Engineer: The target is a helicase associated domain-containing protein from an unclassified Streptomyces, possibly just one domain of it. The site spans several helices and neighbouring loops, and the minibinder has two helices.

Target: MAGTLEAGRVGDLEKLGMVWSEQDASWADGIAVAKEYTAVHGHFLPPTTAVWDGHPNGVWAKNARAAARRAAANKELRAAGRPVPSAAGAMTDARRDEVDAIAPGWCPVWDTGWQRCLRLVQSHVQAGGSLPEAAGDVVVQGEDLGRWVTAQRYGWE

Starting binder: SSKEREDLMEFVESIFRRFRAFVKAKEERFEKNPDDPDAAKEVREAIAEFQEMLEIMKDIAEKFQ

Predicted structure:
């Protein structure tokens, strides 16, 4: 019993080390894709369904935002002197810094699709464009900015 | 041009109205639950994000000045 349990613990620790190494490689791939995506699109707010350079970076970004939100919630619990339920799935500060360096504002507190449209309008105007005013006027990265602006003007989401 | 400026102002006002309501909802939750650190955190986060939103809206509006 004891020897089998100790051998099993050594094996478990080795598997955890392998998982951590694979997670570091997977993270590096995600970061590399995030840099490329942001350089082309001007933001790091991909739709959940986005695939860039064969990588499902939309899902990756969604998971990264969830991990960042978990880390922020855990920090608030610690500051309040309350127990943290689990550190699993919480983003490290080093990883948060890496994504922040690529694109500040990648993890908004409201809808990411809404924020993406606002950023695209900002970029369009910065490039000398007029405020989009009608459906179909300005379509950027698959987003109909005229429809979106019109919806905001009338208070529709 | 005059219509474009009116449309811009309507857009800006709608965005501010939406985020003012968002912040107000978080403040009301905090007022009902003043000992909840999550409610207090949500107010701070909402205010910080609203301030960032104001900079974006100012940048957009200034392009039409």
């Amino acid at each position: 019993m004891a020897g089998t349990l100790e051998a099993g613990r050594v094996g478990d620790l080795e598997k955890l080390g392998m998982v951590w190494s694979e997670q570091d490689a997977s993270w590096a791939d995600g970061i590399a894709v995030a840099k490329e995506y942001t350089a082309v699109h001007g933001h790091f707010l991909p739709p959940t369904t986005a695939v860039w350079d064969g990588h499902p970076n939309g899902v990756w970004a969604k998971n990264a935002r969830a991990a960042a939100r978990r880390a922020a919630a855990n920090k608030e619990l610690r500051a309040a002197g309350r127990p943290v339920p689990s550190a699993a799935g919480a983003m490290t500060d080093a990883r948060r810094d890496e994504v922040d360096a690529i694109a500040p504002g990648w993890c908004p507190v409201w809808d990411t699709g809404w924020q993406r449209c606002l950023r695209l309008v900002q970029s369009h105007v910065q490039a000398g464009g007029s405020l989009p005013e009608a459906a179909g006027d300005v379509v950027v990265q698959g987003e109909d900015l005229g429809r979106w602006v019109t919806a905001q003007r009338y208070g529709w989401e | 041009s005059s219509k474009e400026r009116e449309d811009l102002m309507e857009f800006v006002e709608s965005i501010f109205r939406r985020f003012r309501a968002f912040v107000k909802a978080k403040e009301e939750r905090f007022e009902k639950n003043p000992d909840d650190p999550d409610a207090a955190k949500e107010v701070r986060e909402a205010i910080a994000e609203f301030q960032e939103m104001l900079e974006i809206m100012k940048d957009i509006a200034e392009k039409f000045q």

Analyst: Every structure and binding outcome here is a prediction, with no experiment behind it.

Engineer: The first mutant is Met53Gln. In the binder's second helix, Met53 lies against the target's Trp110, Trp114 and Leu118. What is the net effect?

Analyst: A predicted gain in binding, so it is carried forward. Gln53 keeps Trp110 and hydrogen-bonds to target Gln115, while binder Met57 picks up Leu118. An amide probably suits this polar edge of a greasy patch.

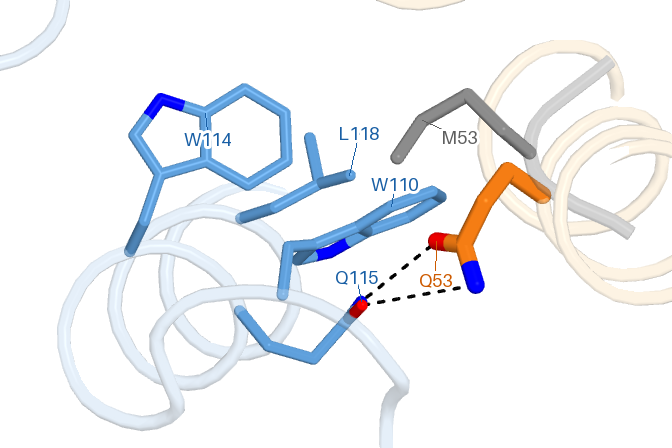
Met53Gln near target Trp110, Trp114, Gln115 and Leu118, with the old side chain gray, the new one orange and target residues blue. Throughout, dashed lines are the polar contacts of just the one model drawn; the description keeps to bonds found in a majority of the models.

Engineer: Next, Asp7Ala with Arg18Gln, in the first helix. Asp7 forms a salt bridge with target Arg153 but sits near the like-charged Glu133; Arg18 contacts Trp114 and Gln152. Would you agree this beats the best design so far?

Analyst: Agreed, it is predicted to bind better, and both replacements stay. Ala7 gives up the bridge and the repulsion, while Gln18 hydrogen-bonds to both Trp114 and Gln152. Either could be responsible.

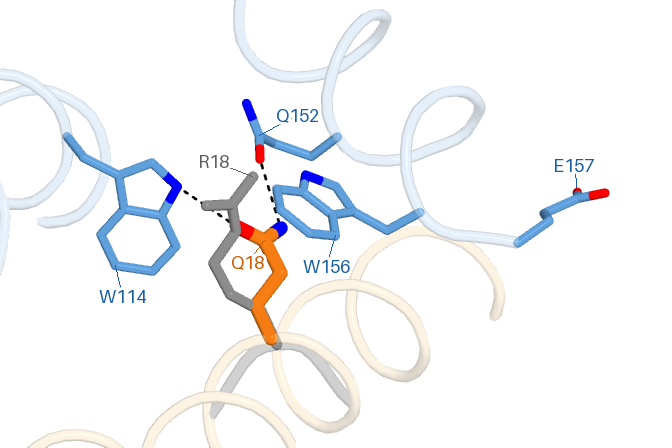
Arg18Gln beside target Trp114, Gln152 and Trp156.

Engineer: Binder Phe22, in the first helix, rests on target Val109 and Trp110. Any binding penalty from Phe22His?

Analyst: Yes, a large predicted penalty. His22 keeps Trp110 but loses Val109, and contacts around binder Pro37 disappear too. The smaller, more polar ring may cover this loop less well in this design.

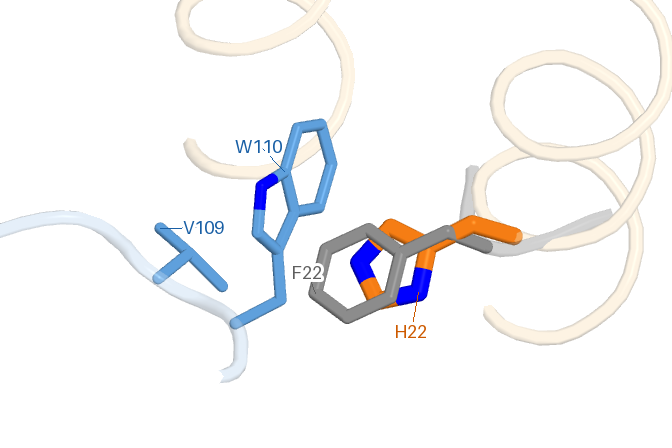
Phe22His beside target Val109 and Trp110.

Engineer: Glu10 bridges to target Arg153, Ile15 touches Trp114 and Gln152, and Glu45 touches Val109. Does combining Glu10Phe, Ile15Val and Glu45Arg disrupt association?

Analyst: Yes, severely, in the prediction. Phe10 trades the bridge for target Trp156, Val15 contacts Trp110 and Trp114, and Arg45 pairs with Asp100 but approaches the positive Arg96. The blame cannot be divided among the three.

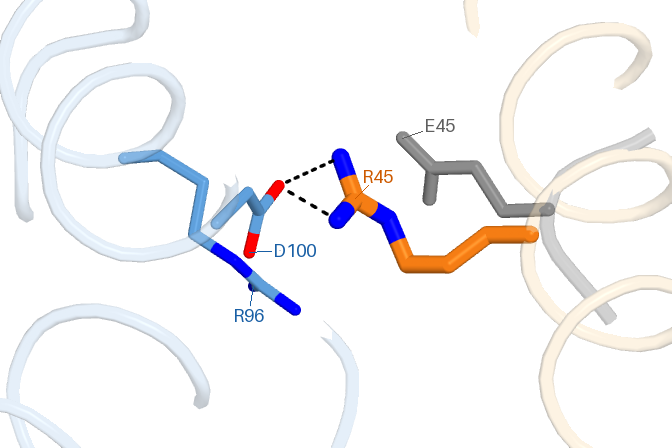
Glu45Arg near target Arg96 and Asp100, with the old binder laid onto the new pose.

Engineer: Binder Ser14 hydrogen-bonds to the backbone of target Gln152. What does Ser14Ala do overall?

Analyst: It has no net effect on predicted binding, and serine stays. Ala14 only grazes Gln152 and Arg153. The bond seems dispensable, perhaps offset by alanine's preference for helices.

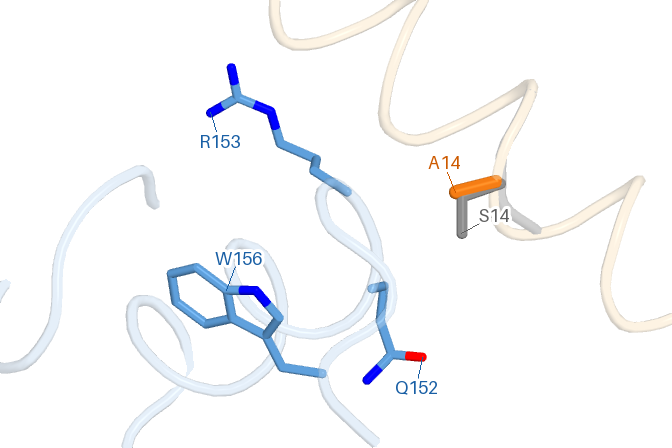
Ser14Ala near target Gln152, Arg153 and Trp156.

Engineer: Arg44, in the second helix, forms a salt bridge with target Glu76. Suppose I claim Arg44Lys binds better.

Analyst: I disagree; it is predicted to bind worse. Lysine keeps the bridge, though binder Pro37 loses target Ala80. The contacts don't clearly explain the decline.

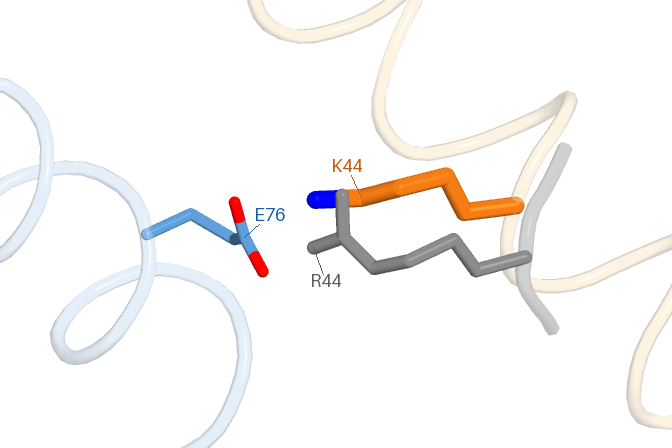
Arg44Lys beside target Glu76.

Engineer: Binder Ile15 sits against target Trp114 and Gln152. Is there a penalty for Ile15His?

Analyst: A large one is predicted, and the binder can no longer be placed reliably, so its contacts are unknown. A polar ring plausibly fits badly where a branched hydrocarbon met the tryptophan.

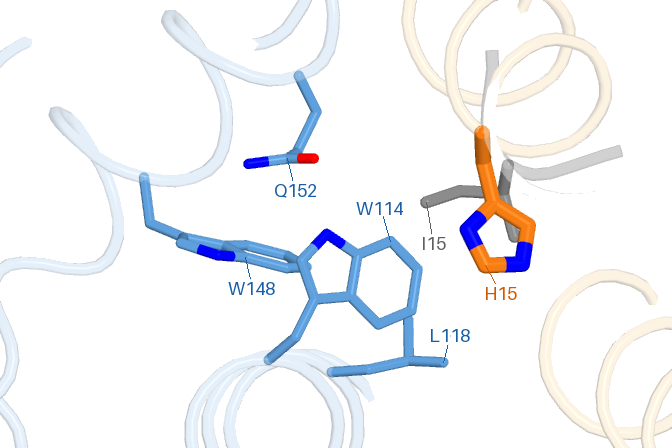
Ile15His with target Trp114, Leu118, Trp148 and Gln152.

Engineer: Does Glu10Trp, replacing the binder's acidic partner for target Arg153, disrupt association?

Analyst: Yes, predicted association weakens. Trp10 merely brushes Arg153, apparently offering too little to make up for the charge pair.

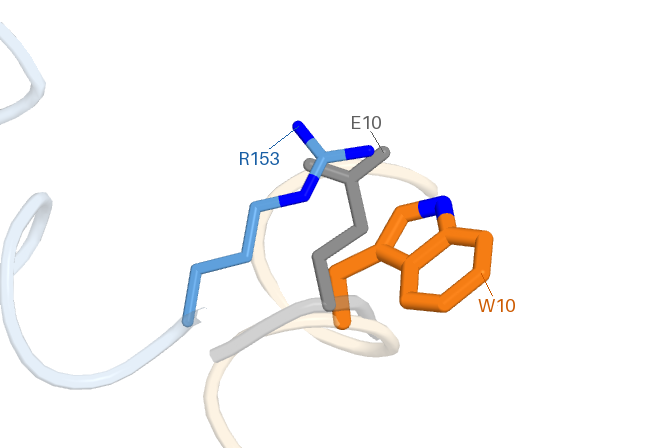
Glu10Trp beside target Arg153.

Engineer: Ala7 just skims target Leu131, Glu133 and Arg153, while Gln18 hydrogen-bonds to Trp114 and Gln152. What is the net effect of Ala7Ile with Gln18Arg?

Analyst: None is predicted, so neither is kept. Ile7 leans on Glu133 and Arg153, and Arg18 touches Trp114 without those bonds. Added packing might balance lost bonding, or both changes might matter little.

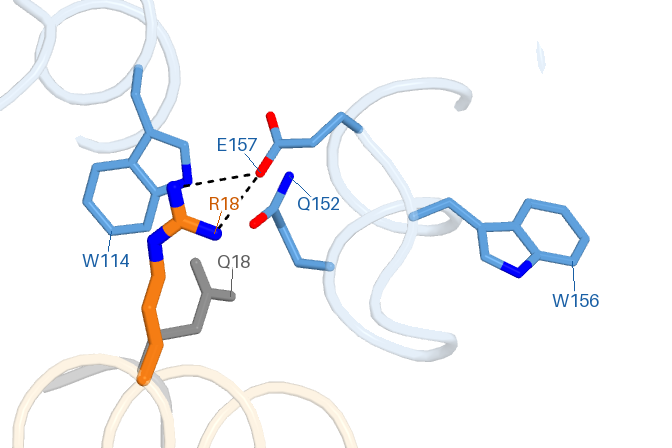
Gln18Arg near target Trp114, Gln152, Trp156 and Glu157.

Engineer: Now Phe19Gln, Phe22His and Lys41Ser. Phe19 touches target Trp110 and Trp114, Phe22 touches Val109 and Trp110, and Lys41 touches Ala72 and Glu76. A better binder: agree or disagree?

Analyst: Agree, predicted binding improves, and all three are carried forward. Gln19 and His22 touch Trp110, Ser41 keeps Ala72, and binder Pro37 and Ala40 settle against Ala73 and Glu76. Phe22His alone was very costly, so its effect evidently depends on its companions, perhaps through this reseating of the second helix.

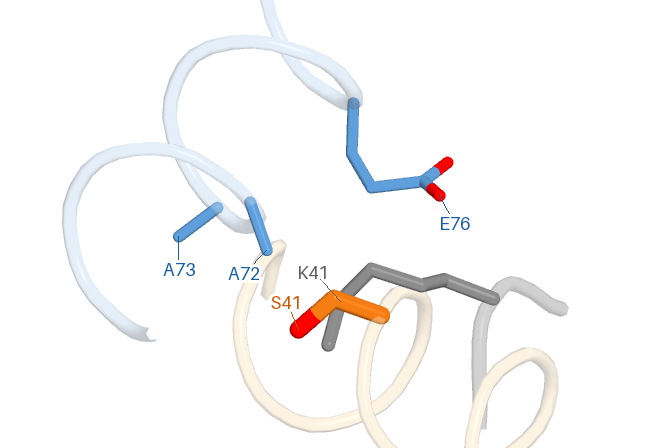
Lys41Ser near target Ala72, Ala73 and Glu76.

Engineer: Glu10 pairs with target Arg153, His22 touches Trp110, and Ile56 lies along Leu118, Arg119 and Gln122. Any penalty from Glu10Phe, His22Trp and Ile56Tyr together?

Analyst: Yes, a heavy predicted penalty. The binder shifts, and Phe10 takes over the target's Trp148, Val149 and Gln152 from binder Phe11. Trp22 adds Val109, while Tyr56 loses Leu118. Competition between the phenylalanines is plausible, but no replacement is isolated.

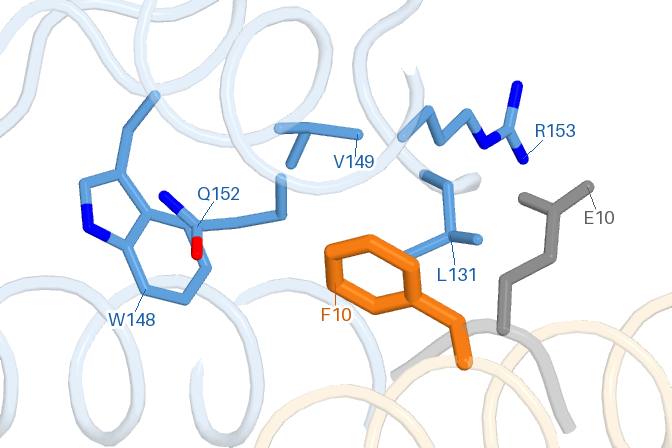
Glu10Phe among target Leu131, Trp148, Val149, Gln152 and Arg153, with the old binder laid onto the new pose.

Engineer: Leu8, in the first helix, makes only glancing contact with target Leu131. Does Leu8Ala disrupt association?

Analyst: No, it is predicted to promote association, and it joins the best design so far. Ala8 also hardly meets Leu131, but binder Glu4 now touches Ser130 and hydrogen-bonds to the Leu131 backbone. Less bulk may let this end of the helix approach the loop.

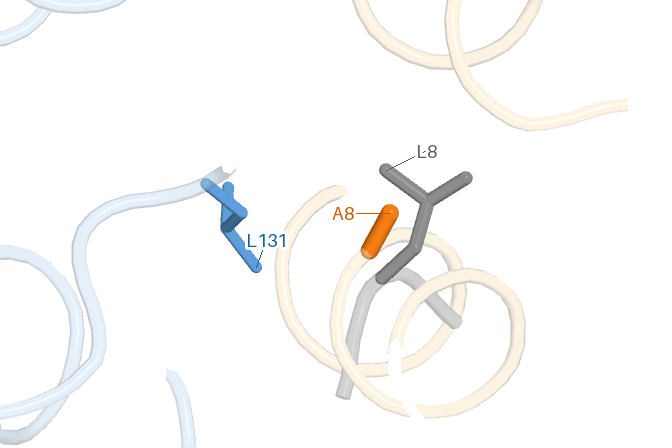
Leu8Ala beside target Leu131.

Engineer: Phe11 nestles among target Leu118, Val121, Trp148, Val149, Gln152 and Arg153, and Asp59 hydrogen-bonds to Gln122 and Gln126. What comes of Phe11Leu with Asp59Glu?

Analyst: No net change in predicted binding, so they are set aside. Leu11 retains only Val149 and Gln152, and Glu59 keeps both bonds. New links from binder Glu49 to target Gln115 and binder Glu52 to Arg119 may compensate.

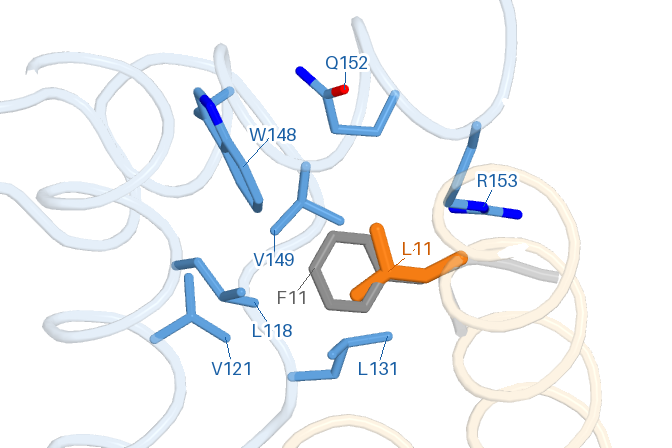
Phe11Leu among target Leu118, Val121, Trp148, Val149, Gln152 and Arg153.

Engineer: Ser41 touches target Ala72, and Phe64, near the binder's end, covers Val125, Ser130 and Leu131. Say I claim Ser41Asn with Phe64Trp binds better.

Analyst: I disagree; the prediction is weaker binding. Asn41 adds Glu76 and Trp64 keeps the same partners, but binder Glu4 loses its hold on the loop and Ala40 loses Glu76. Either larger side chain could be crowding a neighbour.

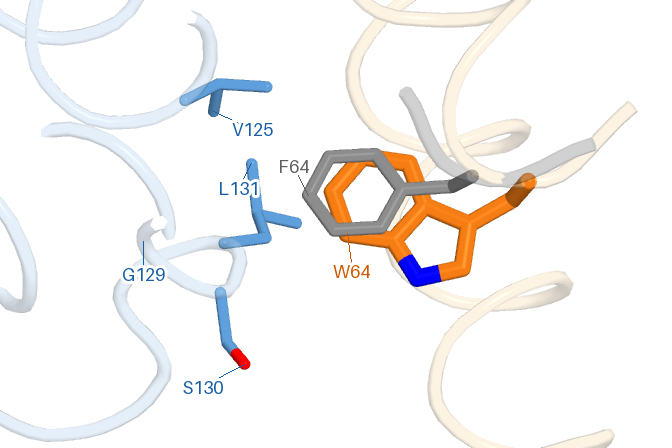
Phe64Trp near target Val125, Ser130 and Leu131.

Engineer: Pro37 rests on target Ala73 and Leu77, Arg44 pairs with Glu76, and Asp59 bonds to Gln122 and Gln126. Any penalty from Pro37Ala, Arg44Lys and Asp59Ser?

Analyst: None is predicted, and no bonus, so they aren't kept. All three retain their partners, Ser59 reaching Gln126 through its backbone. The earlier cost of Lys44 may be masked or depend on its surroundings.

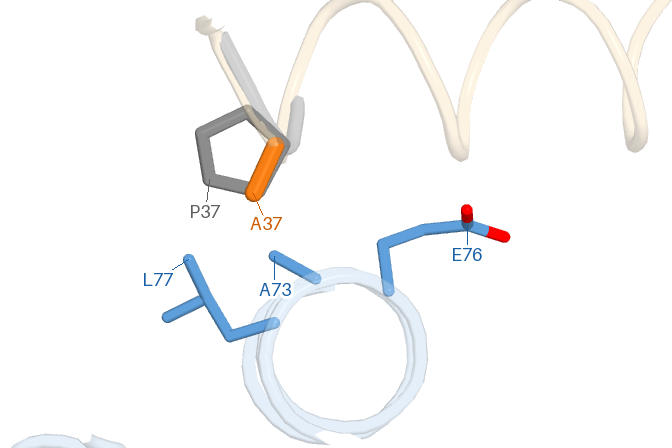
Pro37Ala near target Ala73, Glu76 and Leu77.

Engineer: Glu49 touches target Pro108 and Val109 and hydrogen-bonds to the Val109 and Trp110 backbone; Glu52 skims Gly105 and Arg119. Does Glu49Asp with Glu52Asn disrupt association?

Analyst: No, predicted association is unaffected, and both glutamates stay. The shorter Asp49 keeps Pro108 and the Val109 bond, which may suffice, while Asn52 has no lasting contact.

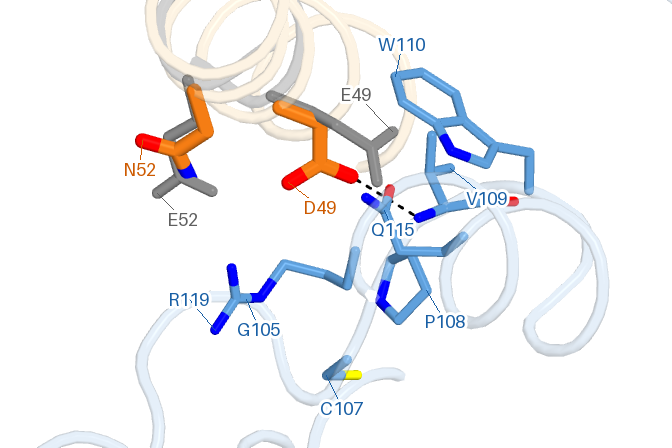
Glu49Asp and Glu52Asn near target Gly105, Pro108, Val109, Trp110 and Arg119.

Engineer: Leu54, in the second helix, has no consistent contact with the target. What is the net effect of Leu54Ile?

Analyst: None on predicted binding, and leucine stays. Ile54 also remains off the interface, so a similar hydrocarbon presumably changes little.

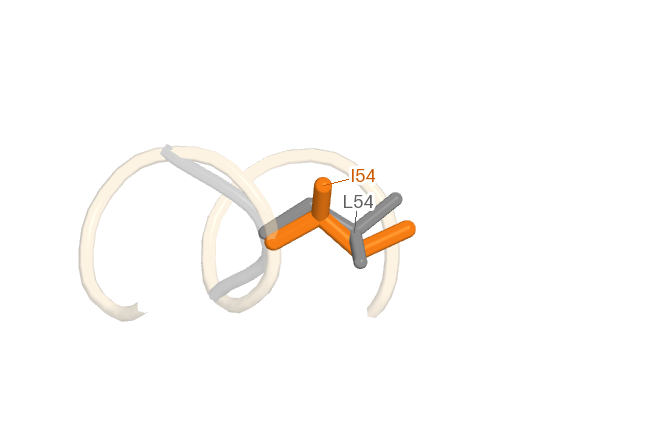
Leu54Ile, with no target residue close enough to draw.

Engineer: His22 touches target Trp110, Glu42 grazes Val109, and Glu49 bonds to that loop's backbone. Would you agree that His22Trp, Glu42Lys and Glu49Phe together bind better?

Analyst: No, predicted binding is about equal, so they are dropped. Trp22 adds Val109, Lys42 has no stable partner, and Phe49 lies against Pro108, Val109, Trp110 and Gln115. Aromatic packing may offset the lost hydrogen bonds.

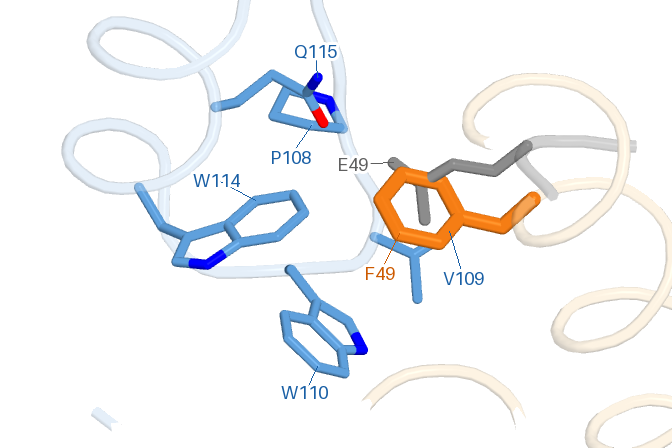
Glu49Phe near target Pro108, Val109, Trp110 and Gln115.

Engineer: Which design is best overall?

Analyst: The one carrying Asp7Ala, Leu8Ala, Arg18Gln, Phe19Gln, Phe22His, Lys41Ser and Met53Gln. It is predicted to bind far better than the start, and its modelled interface is confident.

Final binder: SSKEREAAMEFVESIFRQQRAHVKAKEERFEKNPDDPDAASEVREAIAEFQEQLEIMKDIAEKFQ

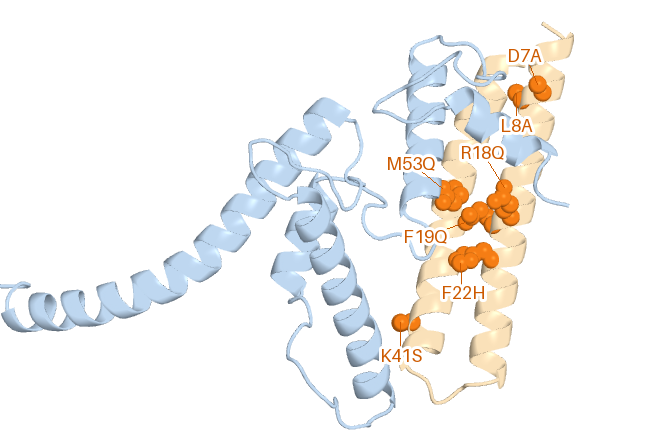
The final complex, with the target pale blue, the binder pale orange and side chains that differ from the start as orange spheres.

Engineer: So what does this target want from a binder?

Analyst: The predictions favor a hydrophobic centre with polar partners around it. Binder Ile15 meets target Trp114, Phe11 sits by Trp148 and Val149, Ile56 lies on Leu118, and Phe64 covers Val125 and Leu131, though leucine at 11 is tolerated alongside Glu59. Around them, the predictions favor an acid at binder position 10 for target Arg153, arginine at 44 for Glu76, glutamine at 53 for Gln115, and a small residue at 8. Gln18 and Ser41 belong to favorable combinations, while positions 14, 49, 52, 54 and 59 appear more forgiving.

They argue against histidine at 15, aromatics in place of Glu10, and enlarging 41 and 64 together. Histidine at 22 is favored only in company with Gln19 and Ser41, so replacements beside the target's Trp110 loop are best judged together with the rest of the design.